Scientist: What surface does the binder cover on this target, the ABC-type transport auxiliary lipoprotein component domain-containing protein from Alcaligenaceae? The binder is a nanobody.

Target sequence: MKMRSAFLVLTLALAGCGVGRVGTPPSVFDLGADLRPALQLPARAPIALAYTSVPALSDSGIIWRVGDSAAPKSYATYRWASSPSDLVRQRLTERLSRQGPVLGERVNGQTPQLQVQLQQFEQVFAPDGASSQGRVVLQAVLVNGHKVLGQTRIAVQAPAPTQDAAGGVAALRQATDDAADQLAQWLATALPSAG

Starting nanobody: QVQLQESGGGLVQAGGSLRLSCAGSGRLEDFDIVAWFRQAPGKEREFVSSIDWIDDITVYRDSVKGRFTIARDNAANAVYLQMNSLKPEDTAVYYCAAFDFERGRIYWGQGTQVTVSS

The predicted pose of the binder on its target:
């Protein structure tokens, strides 16, 4: 029995095409619509989001690597529609907003600030090439005034349905939504009980 | 498109050694990884070892670690699997595979038989 890699290649080509003609224009991906239901978490007061990412994630390349290799690579014919930094900022804002307002800057000194850094956003292939994961890592610190209320590192992985760029995109979409949900859950525990 | 050909299999007594070779009709260094798999009768194909052409990062199945060594030779356009301290449970057809993740393609060789007698 032979696994038919041609089936995966054909599926990927059709998924990436949208143009539908000869020639190979770059396929562009984003994280799609936010269709995952919100977590059942209590409503919360407004927070300010201070968001950054590591510099490599300000580029539109779709990053992949094999195992724990220190040699990240980018797909040659696929790109993100905007940088991973921007895509993740948007999704985090959307999903966190489901429990309460997320502000771009502090309105006053009473507004807690959630500081988030996107540290990893890539597809990681197993050494045998037969599987891969979308991996997302966030560092978060919650500050109010001069006090640190808590900090956490959120590291999530989701399986890729196919071992190519489209599979990595699907896995990263799921991992991003998982990371946003974990961040929302953590935030609910790190904030003081509202009055 | 790319054709892979394994060689170097055969019959060997337990404790012996064999060296498998994988040669390609195209440049093997153009792939993301090259790997060895094996399939014993009645079993599923299983991973043995892999090598990343750029960084020379190698990975081994636990059961062969310390006994098998994967290496590449760019000048010969080949990948080798040196198999030492062979055991009867290493008996299988060994396949070379080259992976192109950019295009979602895997190229398989036809396999070479390794038989380890007790």

Colleague: It covers a patch of strands and loops. The target's strands supply hydrophobic Trp64, Val66 and Phe125. One loop stretch carries Ser69, Lys73 and Tyr75 to Thr77, and another carries Pro127, Asp128 and Gly129. Numbering is sequential along each chain, with no antibody scheme. All structures and outcomes here come from computation, not experiment.

Scientist: The first trial mutates the nanobody with Ser50Ile in CDR2 and Glu102Phe in CDR3. What happens?

Colleague: Predicted affinity falls sharply, and the variant has no reliable docking position. Ser50 hydrogen-bonds to the backbone of the target's Pro127. Glu102 lies against the target's Tyr75 and Ala76 and hydrogen-bonds to Ala76 and Thr77. Neither new side chain can form such bonds, so either could be responsible.

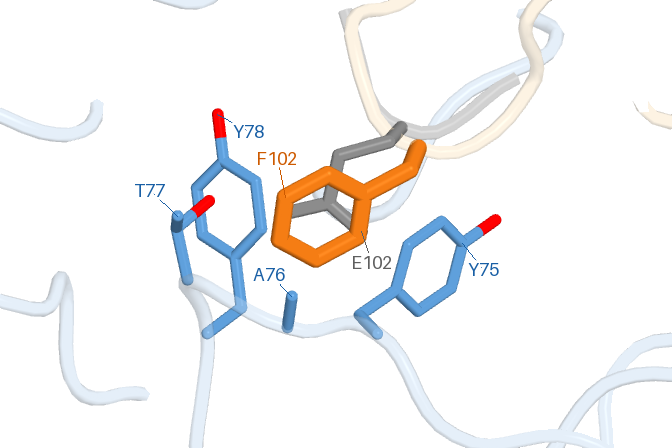
Glu102Phe on the earlier pose near target Tyr75 to Tyr78, with the old side chain gray, the new one orange and the target's residues blue. Throughout, dashed lines are the polar contacts of just the one model drawn; the text follows the consensus of the predictions, so the two can differ.

Scientist: What about Val59Ile, in CDR2?

Colleague: It is predicted to weaken binding greatly. Val59 rests against the target's Pro127, and with isoleucine the model cannot place the binder confidently. Perhaps there is no room for an extra carbon.

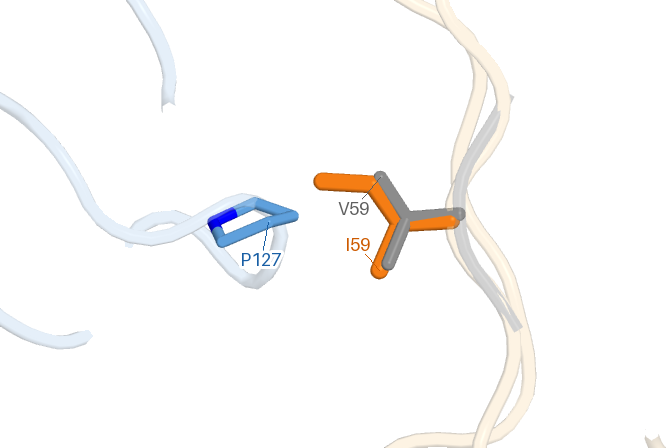
Val59Ile on the earlier pose, beside target Pro127.

Scientist: And Phe99Gln, in CDR3?

Colleague: The calculation strongly disfavors it. The ring lies across the target's Asp128 and Gly129, while the glutamine variant finds no dependable fit. A flexible, polar side chain probably covers that loop less well than a flat ring.

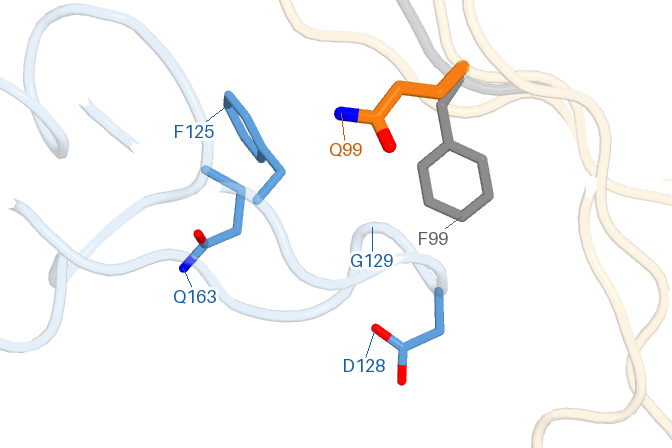
Phe99Gln on the earlier pose, near target Phe125, Asp128 and Gly129.

Scientist: How does Ile57Thr in CDR2 fare with Phe101Gln in CDR3?

Colleague: Together they are predicted to diminish binding severely, leaving the pose uncertain. Ile57 touches the target's Ser69, and Phe101 nestles against its Trp64, Phe125 and Gly129. Losing a ring among aromatic neighbours seems the likelier cost, but this trial cannot separate the two.

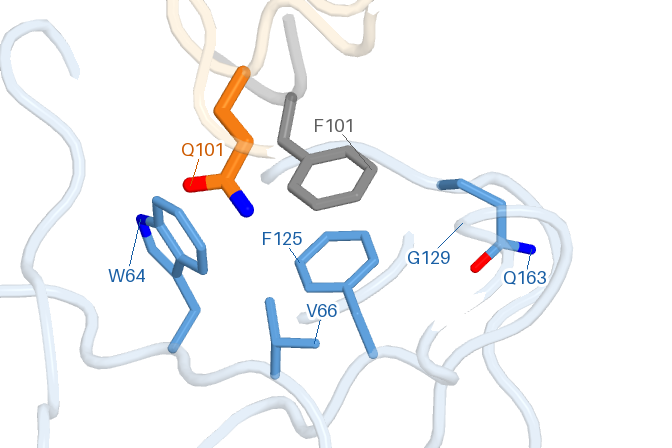
Phe101Gln on the earlier pose, near target Trp64, Phe125 and Gly129.

Scientist: What does Val59Leu do?

Colleague: Predicted affinity drops steeply, with no trustworthy pose. Leucine branches differently from isoleucine but is also larger than valine, which suggests that size matters against the target's Pro127.

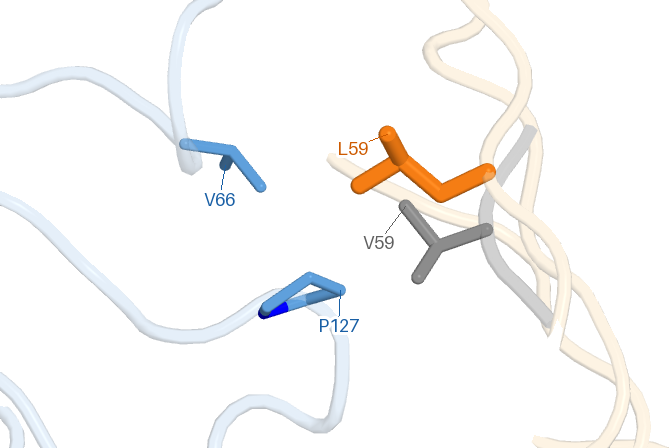
Val59Leu beside target Val66 and Pro127.

Scientist: Suppose Asp32Leu in CDR1 is paired with Asp52Thr in CDR2.

Colleague: That is predicted to weaken binding, and the placement becomes unreliable. Asp32 leans on the target's Trp64, and Asp52 forms a salt bridge with its Lys73. Removing both negative charges may leave that lysine without a partner.

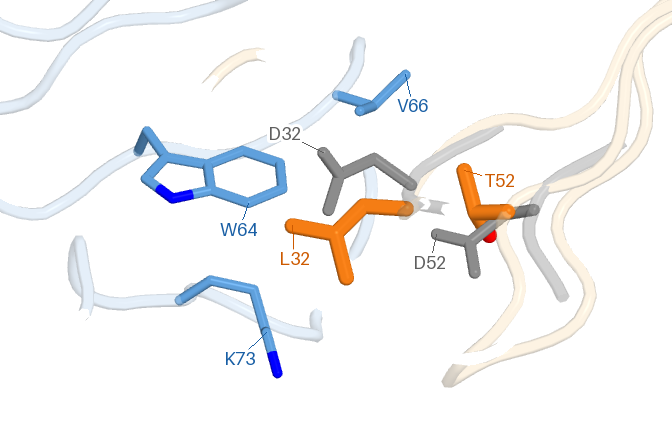
Asp32Leu and Asp52Thr near target Trp64, Val66 and Lys73.

Scientist: And Ser50Ile with Ile54Trp, both in CDR2?

Colleague: The pair is heavily disfavored by the calculation, and no convincing complex emerges. Ile54 only grazes the target's Lys73, while isoleucine at 50 again removes the hydroxyl that bonds to its Pro127. That loss is a recurring suspect, though the bulky tryptophan may contribute.

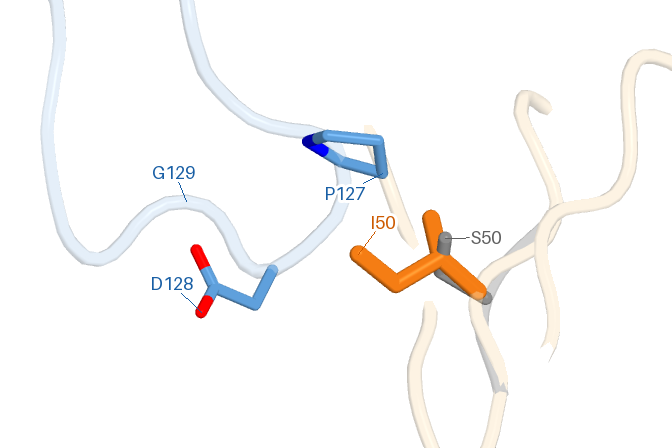
Ser50Ile on the earlier pose, near target Pro127, Asp128 and Gly129.

Scientist: What comes of Ile106Gln, in CDR3?

Colleague: Predicted affinity rises sharply, and this becomes the running best. Neither residue keeps a consistent contact with the target, so direct contacts don't explain it. Elsewhere, the binder's Asp55 gains a salt bridge with the target's Lys73. Glutamine may suit an exposed position or alter how CDR3 sits, but that is conjecture.

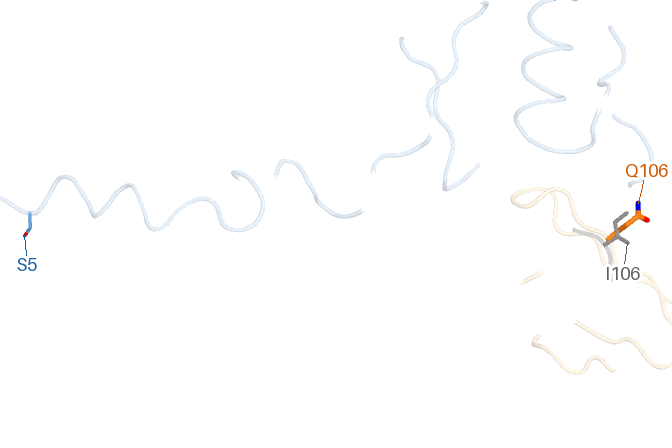
Ile106Gln, shown with target Ser5.

Scientist: With Gln106 carried forward, what about Asp52Leu and Ile57Glu?

Colleague: They are predicted to strengthen binding, and both join the running best. Position 52 trades its salt bridge with the target's Lys73 for hydrophobic contact with Val66, and Glu57 touches the target's Ser69 as isoleucine did. The binder's Asp55 loses its bridge too, but Asp32 takes over. The lysine thus seems able to accept different acidic partners, freeing position 52 for packing, though neither mutation can be credited alone.

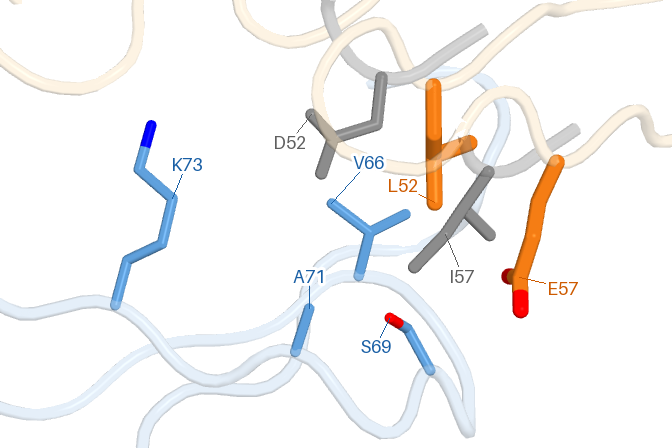
Asp52Leu and Ile57Glu near target Val66, Ser69, Ala71 and Lys73.

Scientist: How about Ile54Val with Glu102Tyr?

Colleague: Predicted affinity plunges, and the binder has no well-defined position. Ile54 now sits against the target's Lys73, and valine shortens its reach. Tyrosine has a hydroxyl, but probably cannot reproduce the hydrogen bonds that glutamate makes to the target's Ala76 and Thr77. Either mutation could matter.

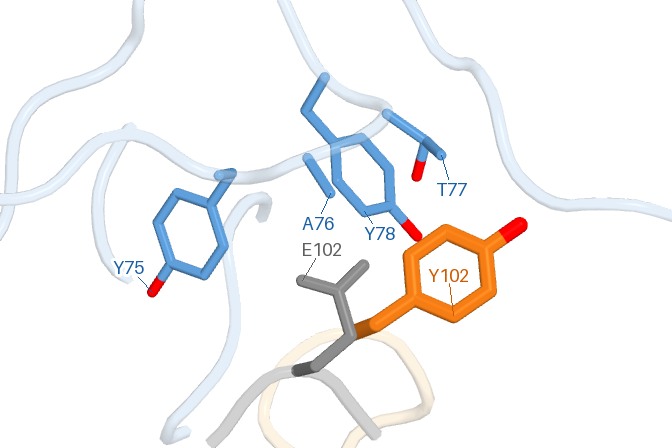
Glu102Tyr beside target Tyr75, Ala76, Thr77 and Tyr78.

Scientist: And Phe101Leu?

Colleague: It is predicted to diminish binding greatly. Leucine still meets the target's Trp64 and Phe125 but no longer reaches Gly129, and the binder's neighbouring Glu102 loses its hydrogen bonds to the target's Thr77. Hydrophobicity alone appears insufficient. The ring may both fill this space and position the next residue.

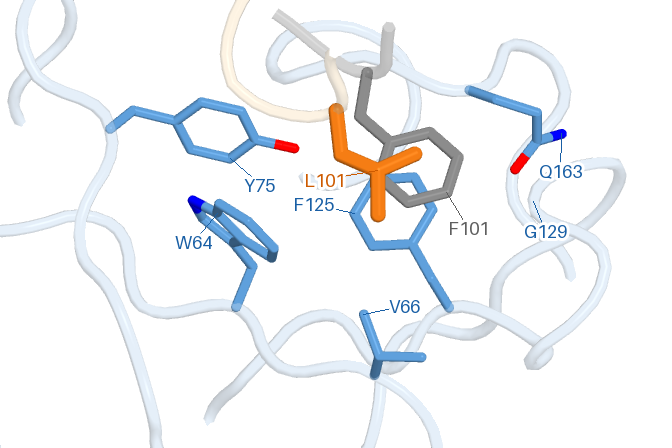
Phe101Leu near target Trp64, Phe125 and Gly129.

Scientist: What follows from Ser50Thr with Leu52Phe?

Colleague: The calculation disfavors them by a wide margin. Thr50 merely brushes the target's Pro127, losing the hydrogen bond despite keeping a hydroxyl. Phe52 spreads from the target's Val66 to Trp64 and Lys73, while the binder's Ile33 loses hold of Val66 and Pro127, and the lysine's salt bridge moves from Asp32 back to Asp55. The larger side chains may force a rearrangement that new contacts do not repay.

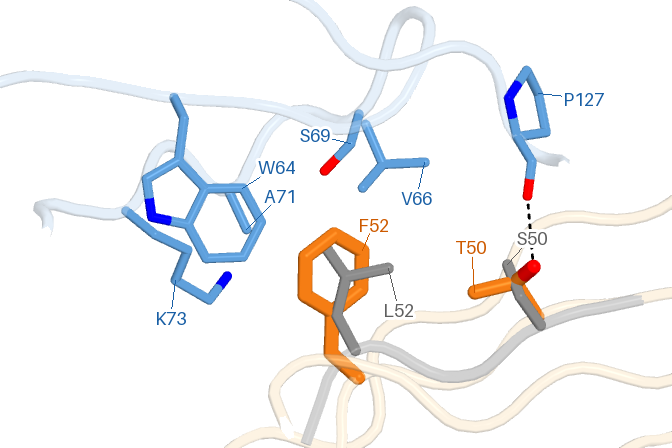
Leu52Phe and Ser50Thr, with the old binder laid onto the new pose, near target Trp64, Val66, Lys73 and Pro127.

Scientist: How does Val59Leu behave in the current running best?

Colleague: Here too it is predicted to weaken binding greatly. Leucine keeps contact with the target's Pro127, but the binder's Asp55 loses a hydrogen bond to the target's Ser69. Extra bulk may nudge CDR2 out of place.

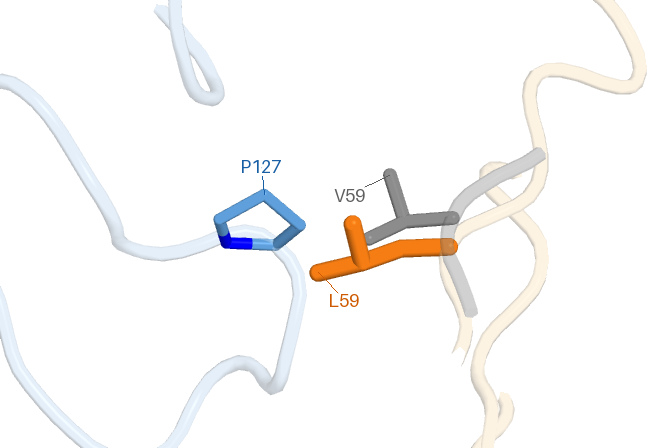
Val59Leu beside target Pro127.

Scientist: What about Ile33Val in CDR1 with Glu102Pro?

Colleague: Predicted affinity falls a long way, and the docking is uncertain. Ile33 contacts the target's Val66 and Pro127, which valine may struggle to span. Proline cannot make Glu102's side-chain hydrogen bonds at the target's Ala76 and Thr77, and it constrains the backbone. Every Glu102 replacement so far has come with another mutation, so its role remains an inference.

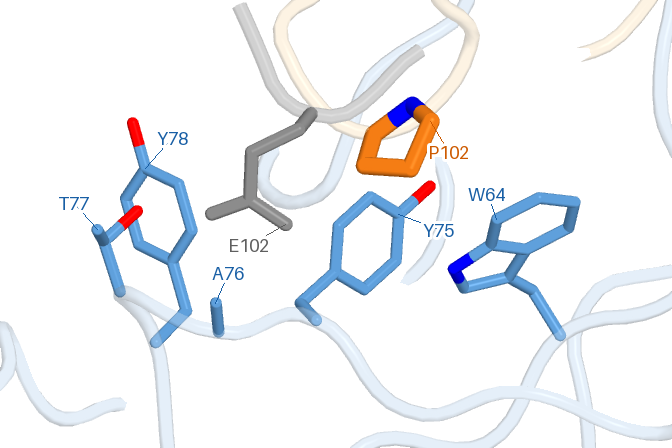
Glu102Pro on the earlier pose, near target Tyr75, Ala76 and Thr77.

Scientist: And Ile54Pro with Phe99Leu?

Colleague: This pair is disfavored by the calculation. Pro54 only skims the target's Lys73, and Leu99 hardly reaches its Asp128 and Gly129. The binder's Glu57 replaces Asp55 in hydrogen-bonding to the target's Ser69, and Asp32 loses its salt bridge. Both smaller side chains seem to loosen the fit.

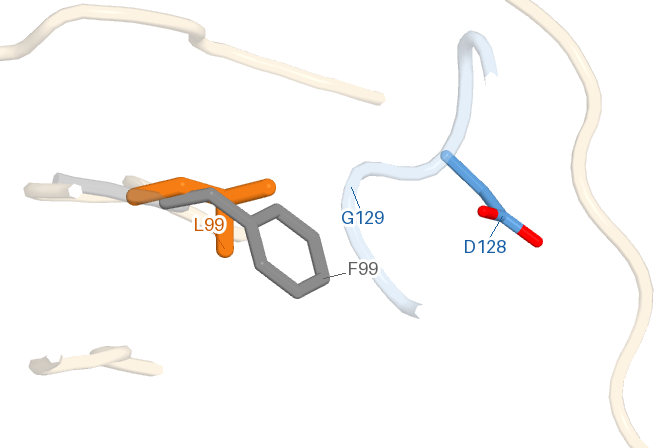
Phe99Leu beside target Asp128 and Gly129.

Scientist: What do Ile33Leu and Glu57Ser do together?

Colleague: They are predicted to boost binding and become part of the running best. Leu33 exchanges isoleucine's firmer contacts for light ones with the target's Val66 and Ala126 to Gly129, and Ser57 only just reaches the target's Ser69. Meanwhile the binder's Phe47 settles against the target's Pro127 and Asp55 against Ala71, although Phe99 loses its contact with Asp128. The gain may come from neighbours seating better, but the contacts do not clearly explain it.

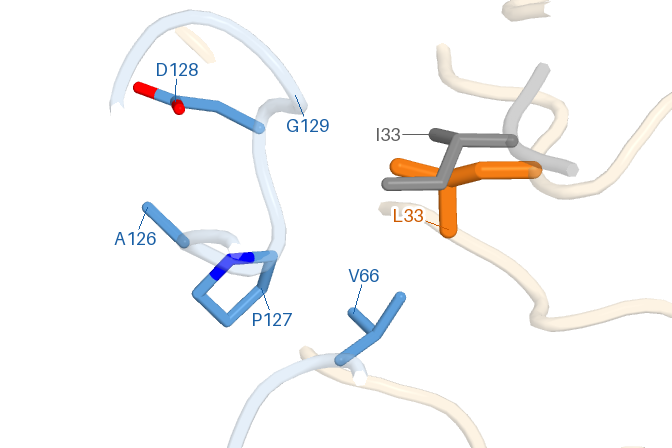
Ile33Leu near target Val66 and Ala126 to Gly129.

Scientist: Which design is best overall?

Colleague: That last one, carrying Ile33Leu, Asp52Leu, Ile57Ser and Ile106Gln relative to the start. Its predicted affinity is far higher, and its interface is modelled with confidence.

Final nanobody: QVQLQESGGGLVQAGGSLRLSCAGSGRLEDFDLVAWFRQAPGKEREFVSSILWIDDSTVYRDSVKGRFTIARDNAANAVYLQMNSLKPEDTAVYYCAAFDFERGRQYWGQGTQVTVSS

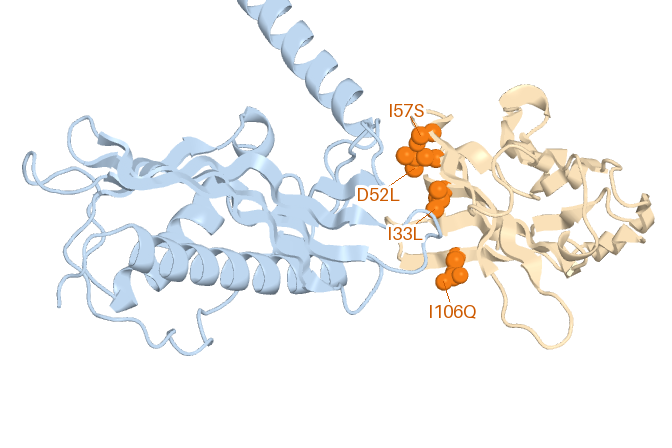
The whole final complex, with the target pale blue, the binder pale orange and side chains that differ from the start as orange spheres.

Scientist: So what does this target want from a binder?

Colleague: The predictions favor phenylalanine at binder position 101, against the target's Trp64 and Phe125, and at 99, over its Gly129. Around the target's Pro127 and Asp128, the best design keeps framework Phe37 and Phe47, a compact Val59, and Ser50 for its backbone hydrogen bond. Glu102 supplies hydrogen bonds to the target's Ala76 and Thr77, although the evidence for positions 50 and 102 comes only from paired mutations.

The favored design also sets leucine at 52 against the target's Val66, while Asp32 pairs with its Lys73, Ile54 lies alongside that lysine, and Asp55 bonds to its Ser69. Leucine at 33 and serine at 57 are favored together, and glutamine at 106 helps without steady target contact. The predictions argue against enlarging Val59 or giving up either CDR3 ring, and less directly against replacing Ser50 or Glu102, or removing the acids at 32 and 52 together.